The target is a bacterial universal stress protein.

Target sequence: MTDYYKNILVPVDGSEQSYKAVDEAIRIARLNHAKLHVLTVKDINKYYGAVHKGIVETPGLDQLAQDILANSKDIIREQVEYETYEIAGKPKLRIVNFAEEEDKNIDLIVIGATGTDMFDRLLVGSTTNYVINHAPCNVIVIKK

Starting binder sequence: MKRRVPIPFDYEGFSFALEYELPPDEKEPKTVEEVLNNYKGRVVLKFQKGGEPIYLFLSKPVDSLEELEEAIEEALRIIEILEQ

Modelled complex:
């Protein structure tokens, strides 16, 4: 068995734990000859305050996403095949929807989390918890 | 509001949990069989890599002992692949 997983989704939000998830996803992708799909979500609710109507552009949101993806590219370098994506919206919804896209064929999500490292009561943030409960594929969670 | 609750168990030296969502007014089941009979469970495998824990969550729910055994075996196969 040499190629169990083919397309691995790695959400990144600029946190140290999300970059640790990139490291682990690289290792898994090398072992499986898989492609990494590195996704950052421009969280419009964190940057726009109250959005009533229309679209509000903010250069800071785009620059942050670009910086996050640039850092991810620096970690990956040329170790594995990868593609990067930036999408606006709610992170938990966009991550699950991306994994559900038929043309991406995502078969594993590797995601970082913060929280108490107690197996009996694994406490994770709302994004990671939503992904665990709604993802269409297995999820690997990397704790700090 | 429902909360995510694990019931831990060991299998062949590996640390597992069966996770389920518990409504706020319901008592925590005491056994794996009670979870399987009353809730949709998800198998979680905790394993160590370099001293940091990694958690594998299987997406397919289980609600019988047969399905639980199948999920445990699948998790162990996945770990063998991931730790090659």
């Amino acid at each position: 068995m040499t190629d169990y997983y083919k397309n691995i989704l790695v959400p990144v939000d600029g946190s140290e734990q999300s970059y640790k998830a990139v490291d682990e996803a690289i290792r898994i992708a090398r072992l499986n000859h898989a492609k990494l799909h590195v996704l950052t979500v421009k969280d419009i609710n964190k940057y726009y305050g109250a959005v009533h109507k229309g679209i509000v552009e903010t250069p800071g949101l785009d620059q942050l996403a670009q910086d996050i993806l640039a850092n991810s590219k620096d970690i990956i370098r040329e170790q594995v095949e990868y593609e990067t994506y930036e999408i606006a919206g709610k992170p938990k919804l966009r991550i699950v929807n991306f994994a559900e896209e038929e043309d991406k064929n995502i078969d594993l999500i590797v995601i970082g989390a913060t929280g108490t490292d107690m197996f009996d009561r694994l406490l994770v943030g709302s994004t990671t918890n939503y992904v665990i409960n709604h993802a269409p594929c297995n999820v690997i969670v990397i704790k700090k | 509001m429902k909360r995510r609750v694990p019931i831990p168990f060991d299998y062949e030296g590996f640390s597992f949990a069966l996770e389920y969502e518990l409504p706020p007014d319901e008592k925590e089941p005491k056994t794996v069989e009670e979870v399987l009979n009353n809730y949709k469970g998800r198998v979680v495998l905790k394993f160590q890599k370099g001293g940091e824990p990694i958690y594998l969550f299987l997406s397919k729910p289980v609600d019988s002992l047969e399905e639980l055994e199948e999920a445990i075996e699948e998790a162990l196969r996945i770990i063998e692949i991931l730790e090659q």

All structures and binding effects described here are predicted by computer, not measured in a lab.

## Mutant 1: E52D/F57W

Problem: The binder's Glu52 only grazes the target, while its Phe57 rests on target Ile132 and Val141 and shares a backbone hydrogen bond with Val139. Is E52D/F57W predicted to bind more strongly?

Solution: No, it appears to bind more weakly. Trp57 keeps those contacts and Asp52 meets target Lys144, so the contacts don't explain the drop.

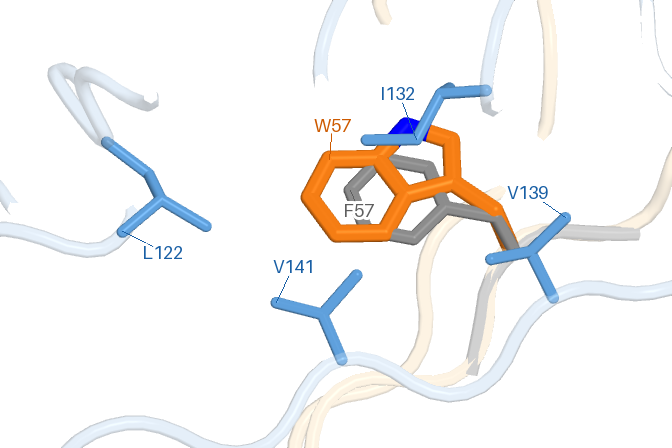
F57W beside target Ile132, Val139 and Val141, with the old side chain in gray, the new one in orange and target residues in blue. Dashes in these pictures mark polar contacts in a single prediction; some don't hold up in repeat predictions, and the text doesn't count them.

## Mutant 2: P6A/Y55K

Problem: Binder Pro6 lies against target Arg121. Binder Tyr55 hydrogen-bonds to target Asp117, touches Phe119 and Lys143, and pairs its backbone with Val141. Does P6A/Y55K help or hurt?

Solution: It hurts predicted binding badly, and the binder can no longer be placed reliably. Trading an aromatic ring for a positive charge near target Lys143 may be responsible, though P6A could contribute.

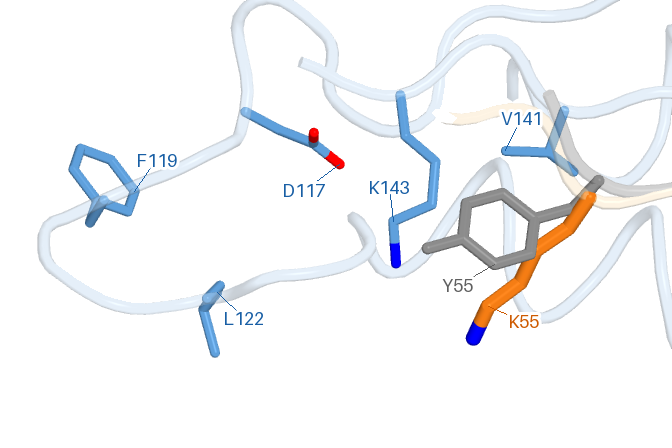
Y55K with target Asp117, Phe119, Val141 and Lys143.

## Mutant 3: V44I/I78L

Problem: Binder Val44 touches target Phe119, and binder Ile78, on the second helix, touches target Tyr4 and Tyr5. Is binding enhanced by V44I/I78L?

Solution: No, predicted binding is essentially unaltered. Ile44 stays on target Phe119, while Leu78 exchanges target Tyr4 for Ile140. Similar hydrophobic side chains seem to do similar jobs here.

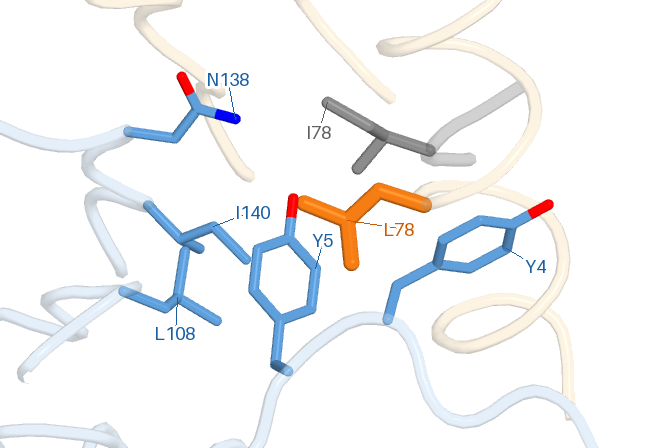
I78L with target Tyr4, Tyr5 and Ile140.

## Mutant 4: P53E/S59Q

Problem: Binder Pro53, on the fourth strand, hardly reaches the target. In the following loop, Ser59 touches target Cys137 and hydrogen-bonds through its backbone to Asn138. Would P53E/S59Q hurt how this binder sticks?

Solution: No, it should actually help, and both mutations carry forward. Glu53 makes a salt bridge and a backbone hydrogen bond with target Lys143. Proline lacks a backbone NH, so replacing it plausibly extends the pairing between binder and target strands. Gln59 adds hydrogen bonds to the target backbone at Ile132 and Ala135. Either mutation could account for the gain.

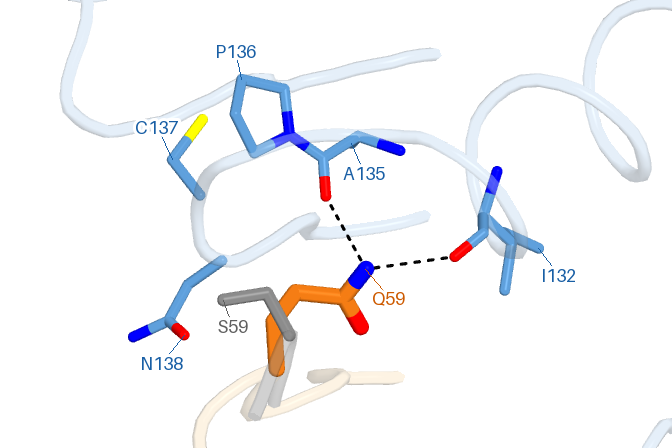
S59Q with target Ile132, Ala135, Cys137 and Asn138.

## Mutant 5: F57T/Q59S

Problem: In the best design so far, Phe57 covers target Met118, Ile132 and Val141, and Gln59 bonds to the target backbone. Is this binder improved by F57T/Q59S?

Solution: It appears not; predicted binding worsens sharply. Thr57 keeps its backbone pairing but, of those three target residues, touches only Ile132. Ser59 gives up glutamine's extra hydrogen bonds. Shrinking both side chains probably leaves this patch poorly covered.

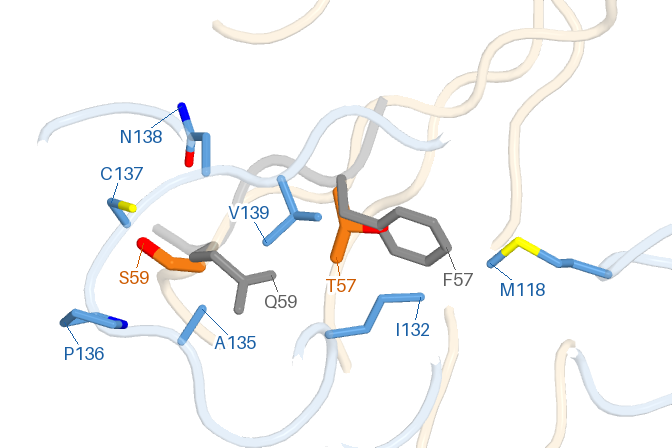
F57T/Q59S with target Met118, Ile132, Ala135 and Cys137.

## Mutant 6: E52L/F57K

Problem: Binder Glu52 now makes a salt bridge to target Lys20 and a hydrogen bond to Gln17, while binder Phe57 sits on its hydrophobic patch. Is E52L/F57K predicted to bind more strongly?

Solution: No, it appears to bind more weakly. Leu52 trades its polar partners for target Ile142. Lys57 hydrogen-bonds to target Asn133 but leaves Met118 and Val141. A charged group is likely a poor match for this oily surface.

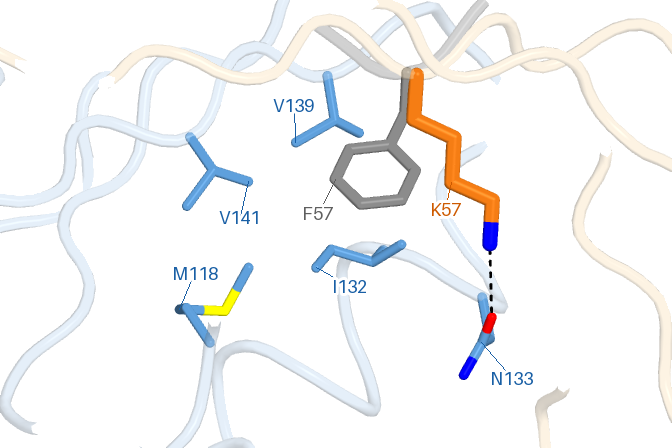
F57K with target Met118, Ile132, Asn133 and Val141.

## Mutant 7: R4E/K46F

Problem: Binder Arg4 hydrogen-bonds to target Asn133. Binder Lys46 forms a salt bridge with target Asp117 and leans on Phe119. Does R4E/K46F help or hurt?

Solution: It is predicted to hurt. Glu4 only brushes target Asn133, and Phe46 finds no lasting partner. The long, positive side chains probably reached polar groups that their replacements cannot use.

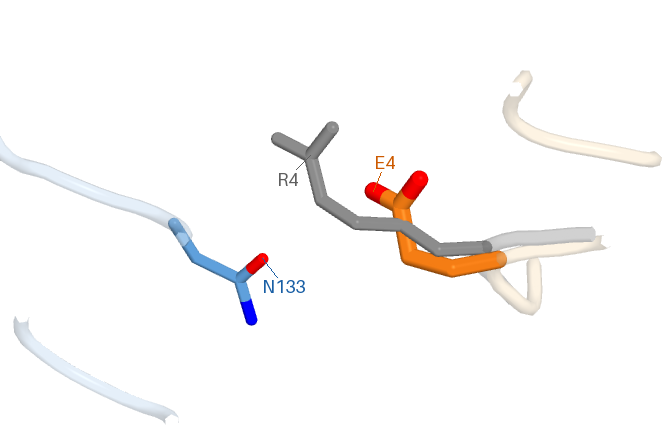
R4E with target Asn133.

## Mutant 8: Y55N/Q59V

Problem: Binder Tyr55 engages target Asp117, Met118, Phe119 and Lys143, and binder Gln59 bonds to the backbone of target Ile132 and Ala135. Is binding enhanced by Y55N/Q59V?

Solution: No, predicted binding is greatly diminished. Asn55 retains only target Lys143 and the backbone bond to Val141. Val59 nestles against target Pro136 through Asn138 without side-chain hydrogen bonds. The binder's Pro6 and Ala17 also lose target Phe119, suggesting that tyrosine helped hold that region close.

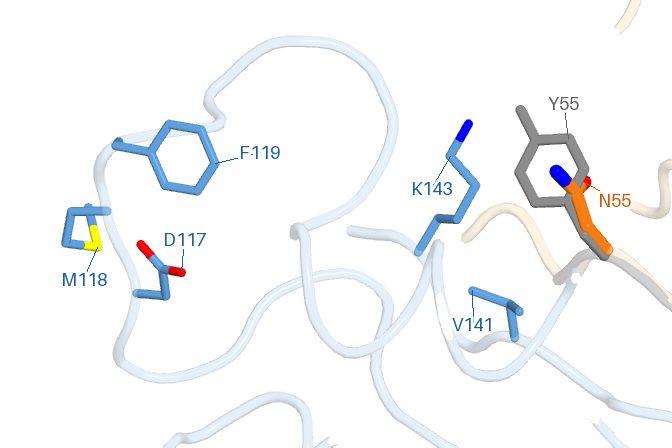
Y55N with target Asp117, Met118, Phe119 and Lys143.

## Mutant 9: K49Y/F57I

Problem: Binder Lys49 forms a salt bridge with target Glu24, though it also lies near the positive Arg27. Binder Phe57 touches target Met118, Ile132 and Val141. Would K49Y/F57I hurt how this binder sticks?

Solution: Yes, it's predicted to hurt. Tyr49 lies against target Arg27 with no salt bridge, and Ile57 touches target Ile132 and Val139. The lost charge pair, the branched side chain's different fit, or both may be the cause.

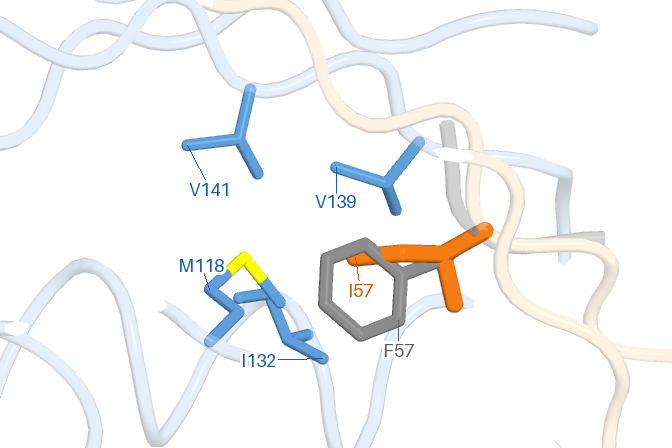
F57I with target Met118, Ile132, Val139 and Val141.

## Mutant 10: K49L/Y55F

Problem: Binder Lys49 pairs with target Glu24, and binder Tyr55 hydrogen-bonds to target Asp117 and the Met118 backbone. Is this binder improved by K49L/Y55F?

Solution: It appears not; modelled binding worsens. Leu49 scarcely reaches the target. Phe55, lacking the hydroxyl, loses both hydrogen bonds and its contact with target Phe119. The ring alone may not be enough, although the missing salt bridge could also explain the result.

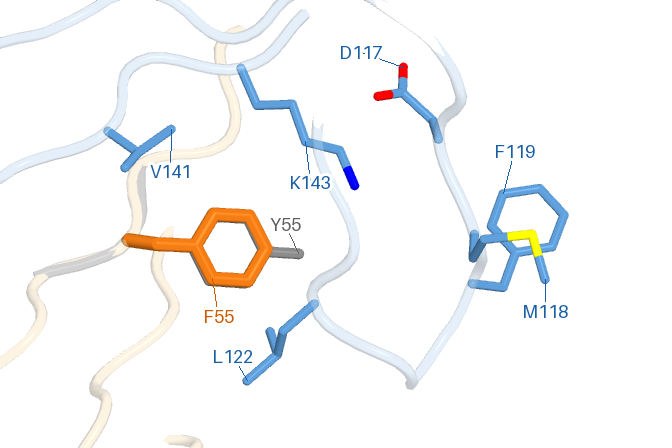
Y55F with target Asp117, Met118, Phe119 and Lys143.

## Mutant 11: L56I/I81M

Problem: Binder Leu56 touches target Ile140, and binder Ile81, near the end of the second helix, touches target Ile28 and Leu31. Is L56I/I81M predicted to bind more strongly?

Solution: Yes, it appears to, and this becomes the best design so far. Met81 keeps both contacts and adds target Tyr5, while Ile56 makes little contact. Binder Glu74 gains a hydrogen bond to target Tyr5, and binder Ile78 reaches target Ile140. The long, flexible methionine may seat the helix better, but L56I could contribute too.

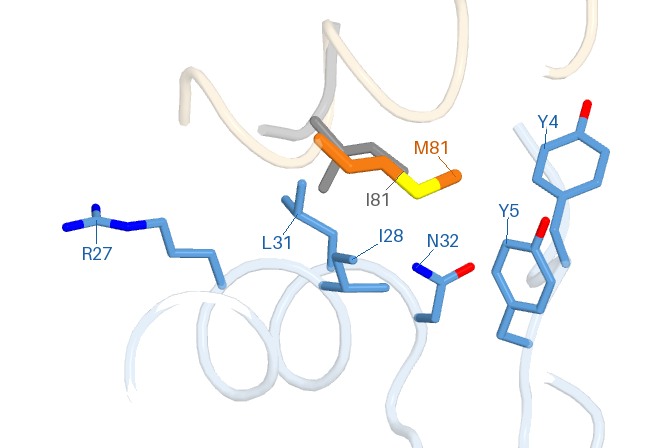
I81M with target Tyr5, Ile28 and Leu31.

## Mutant 12: E52M/I54V

Problem: Binder Glu52 pairs with target Lys20 but sits close to the negative Glu24. Binder Ile54 rests on target Ile142. Does E52M/I54V help or hurt?

Solution: Neither, by prediction. Met52 lies against target Lys20 and Glu24, and Val54 stays on target Ile142. Losing an attraction and a repulsion together may roughly cancel out.

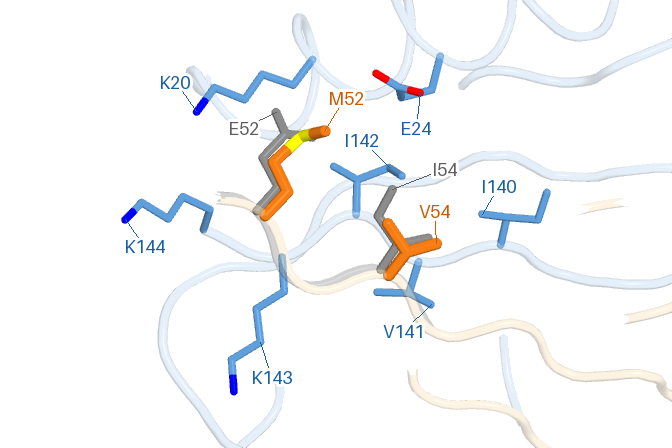
E52M/I54V with target Lys20, Glu24 and Ile142.

## Mutant 13: F57L/L82Y

Problem: Binder Phe57 now touches target Ile132, Val139 and Val141, and binder Leu82 touches target Glu24 and Ile28. Is binding enhanced by F57L/L82Y?

Solution: No, computed binding is much diminished. Leu57 exchanges target Val141 for Met118. Tyr82 leaves target Ile28 for Arg27, and binder Ile78 loses target Ile140. The bulky tyrosine may be unseating the helix.

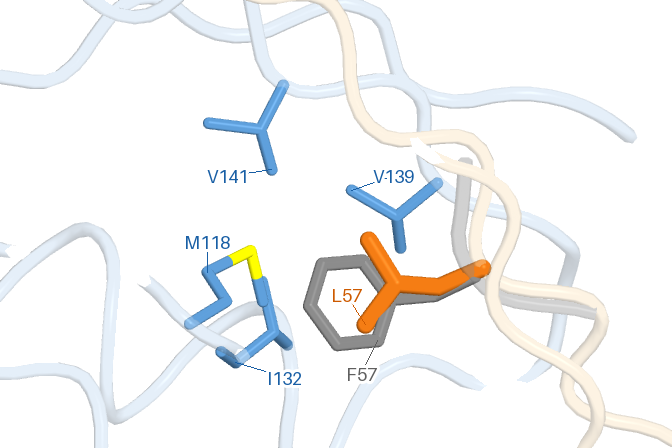
F57L with target Met118, Ile132, Val139 and Val141.

## Mutant 14: V5F/I78L

Problem: Binder Val5 has no consistent target partner, while binder Ile78 touches target Tyr5 and Ile140. Would V5F/I78L hurt how this binder sticks?

Solution: No, the prediction shows no real effect. Phe5 also stays clear of the target, and Leu78 keeps both contacts, again suggesting that leucine can stand in for isoleucine here.

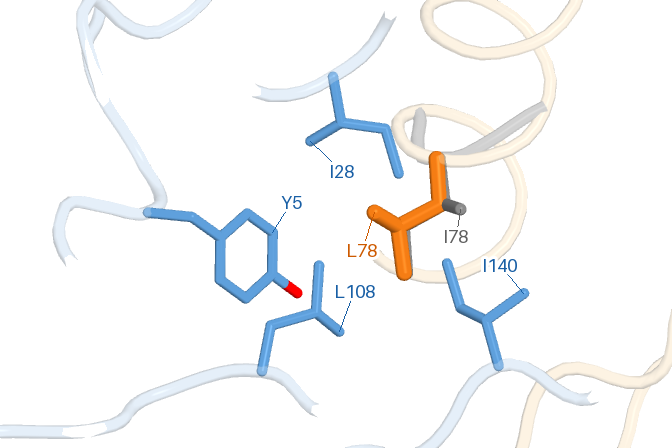
I78L with target Tyr5, Ile28 and Ile140.

## Mutant 15: R42H/F57L

Problem: Binder Arg42 hydrogen-bonds to target Asn133 and the Ile132 backbone, beside the patch that binder Phe57 covers. Is this binder improved by R42H/F57L?

Solution: It appears not; predicted binding stays about the same. His42 loses both bonds, and Leu57 keeps target Ile132 and Val139 but not Val141. Those lost contacts seem dispensable. Since F57L is tolerated here, L82Y becomes the likelier cause of the drop in mutant 13.

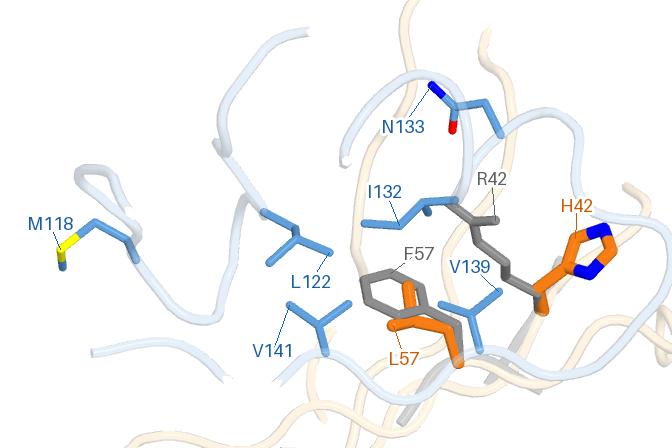
R42H/F57L with target Ile132, Asn133, Val139 and Val141.

## Mutant 16: E19A/Q59M

Problem: Binder Glu19 makes no regular target contact. Binder Gln59 bonds to the backbone of target Ile132 and Ala135 and touches Cys137 and Asn138. Is E19A/Q59M predicted to bind more strongly?

Solution: No, it appears comparable. Ala19 stays out of contact, and Met59 lies along target Pro136 and Cys137 without glutamine's side-chain hydrogen bonds. Length may matter more than polarity here, since the shorter serine and valine both appeared in much poorer mutants.

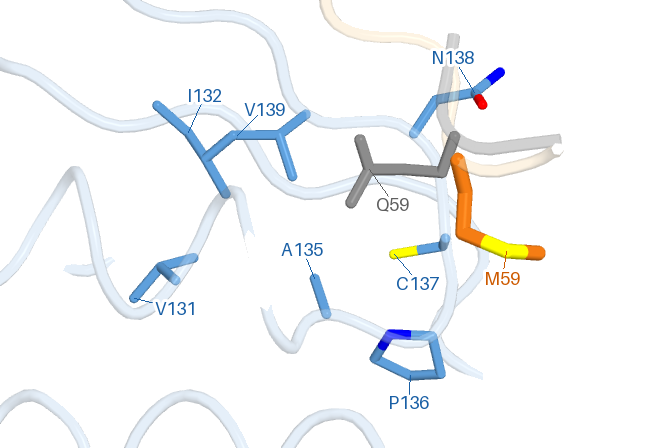
Q59M with target Ile132, Ala135, Pro136 and Cys137.

## Mutant 17: K49D/I78Y

Problem: Binder Lys49 forms its salt bridge with target Glu24, and binder Ile78 sits against target Tyr5 and Ile140. Does K49D/I78Y help or hurt?

Solution: It hurts predicted binding. Asp49 loses contact, perhaps repelled by target Glu24. Tyr78 gains target Leu108 and a hydrogen bond to Asn138, but leaves Tyr5. Every replacement of Lys49 has broken the salt bridge and fared worse, though always alongside another mutation.

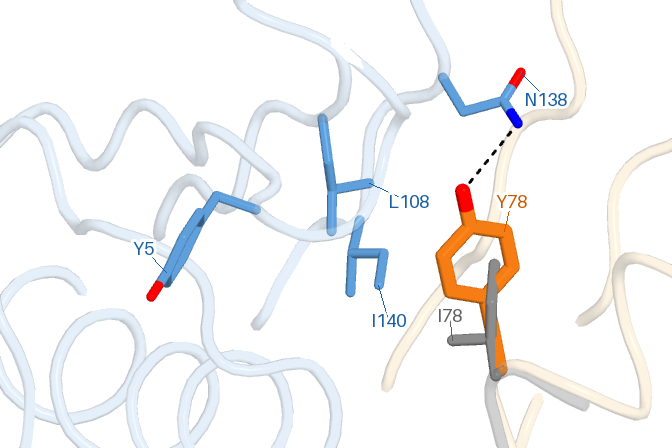
I78Y with target Tyr5, Leu108, Asn138 and Ile140.

## What this target wants

The best design overall is mutant 11, which carries P53E/L56I/S59Q/I81M and is predicted to bind far better than the starting binder.

Final sequence: MKRRVPIPFDYEGFSFALEYELPPDEKEPKTVEEVLNNYKGRVVLKFQKGGEEIYIFLQKPVDSLEELEEAIEEALRIIEMLEQ

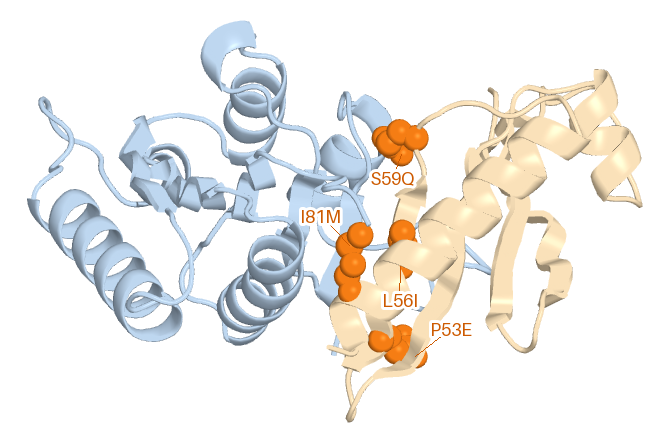
The final complex, with the target in pale blue, the binder in pale orange and side chains that differ from the start as orange spheres.

The predictions favor a binder strand that pairs with the target's strand, joining binder positions 53, 55 and 57 to target Lys143, Val141 and Val139. Along it, they favor glutamate over proline at 53, an aliphatic residue at 54, and phenylalanine or possibly leucine at 57. Tyrosine is preferred at 55, although its hydrogen bond to target Asp117 is not evident in the final model. Position 59 suits a long side chain such as glutamine or methionine.

On the binder's second helix, the predictions favor isoleucine or leucine at 78, methionine at 81 and leucine at 82, which together cover target Tyr5, Ile28, Leu31 and Ile140. Nearby, binder Lys49 supplies a positive partner for target Glu24.

The changes to avoid in the binder are replacing Tyr55 or Lys49, putting a small polar residue, lysine or tryptophan at 57, putting tyrosine at 78 or 82, and removing Arg4 and Lys46 together. Because every mutation came in a pair, these preferences are inferences, and the firmest are those that recur across several mutants.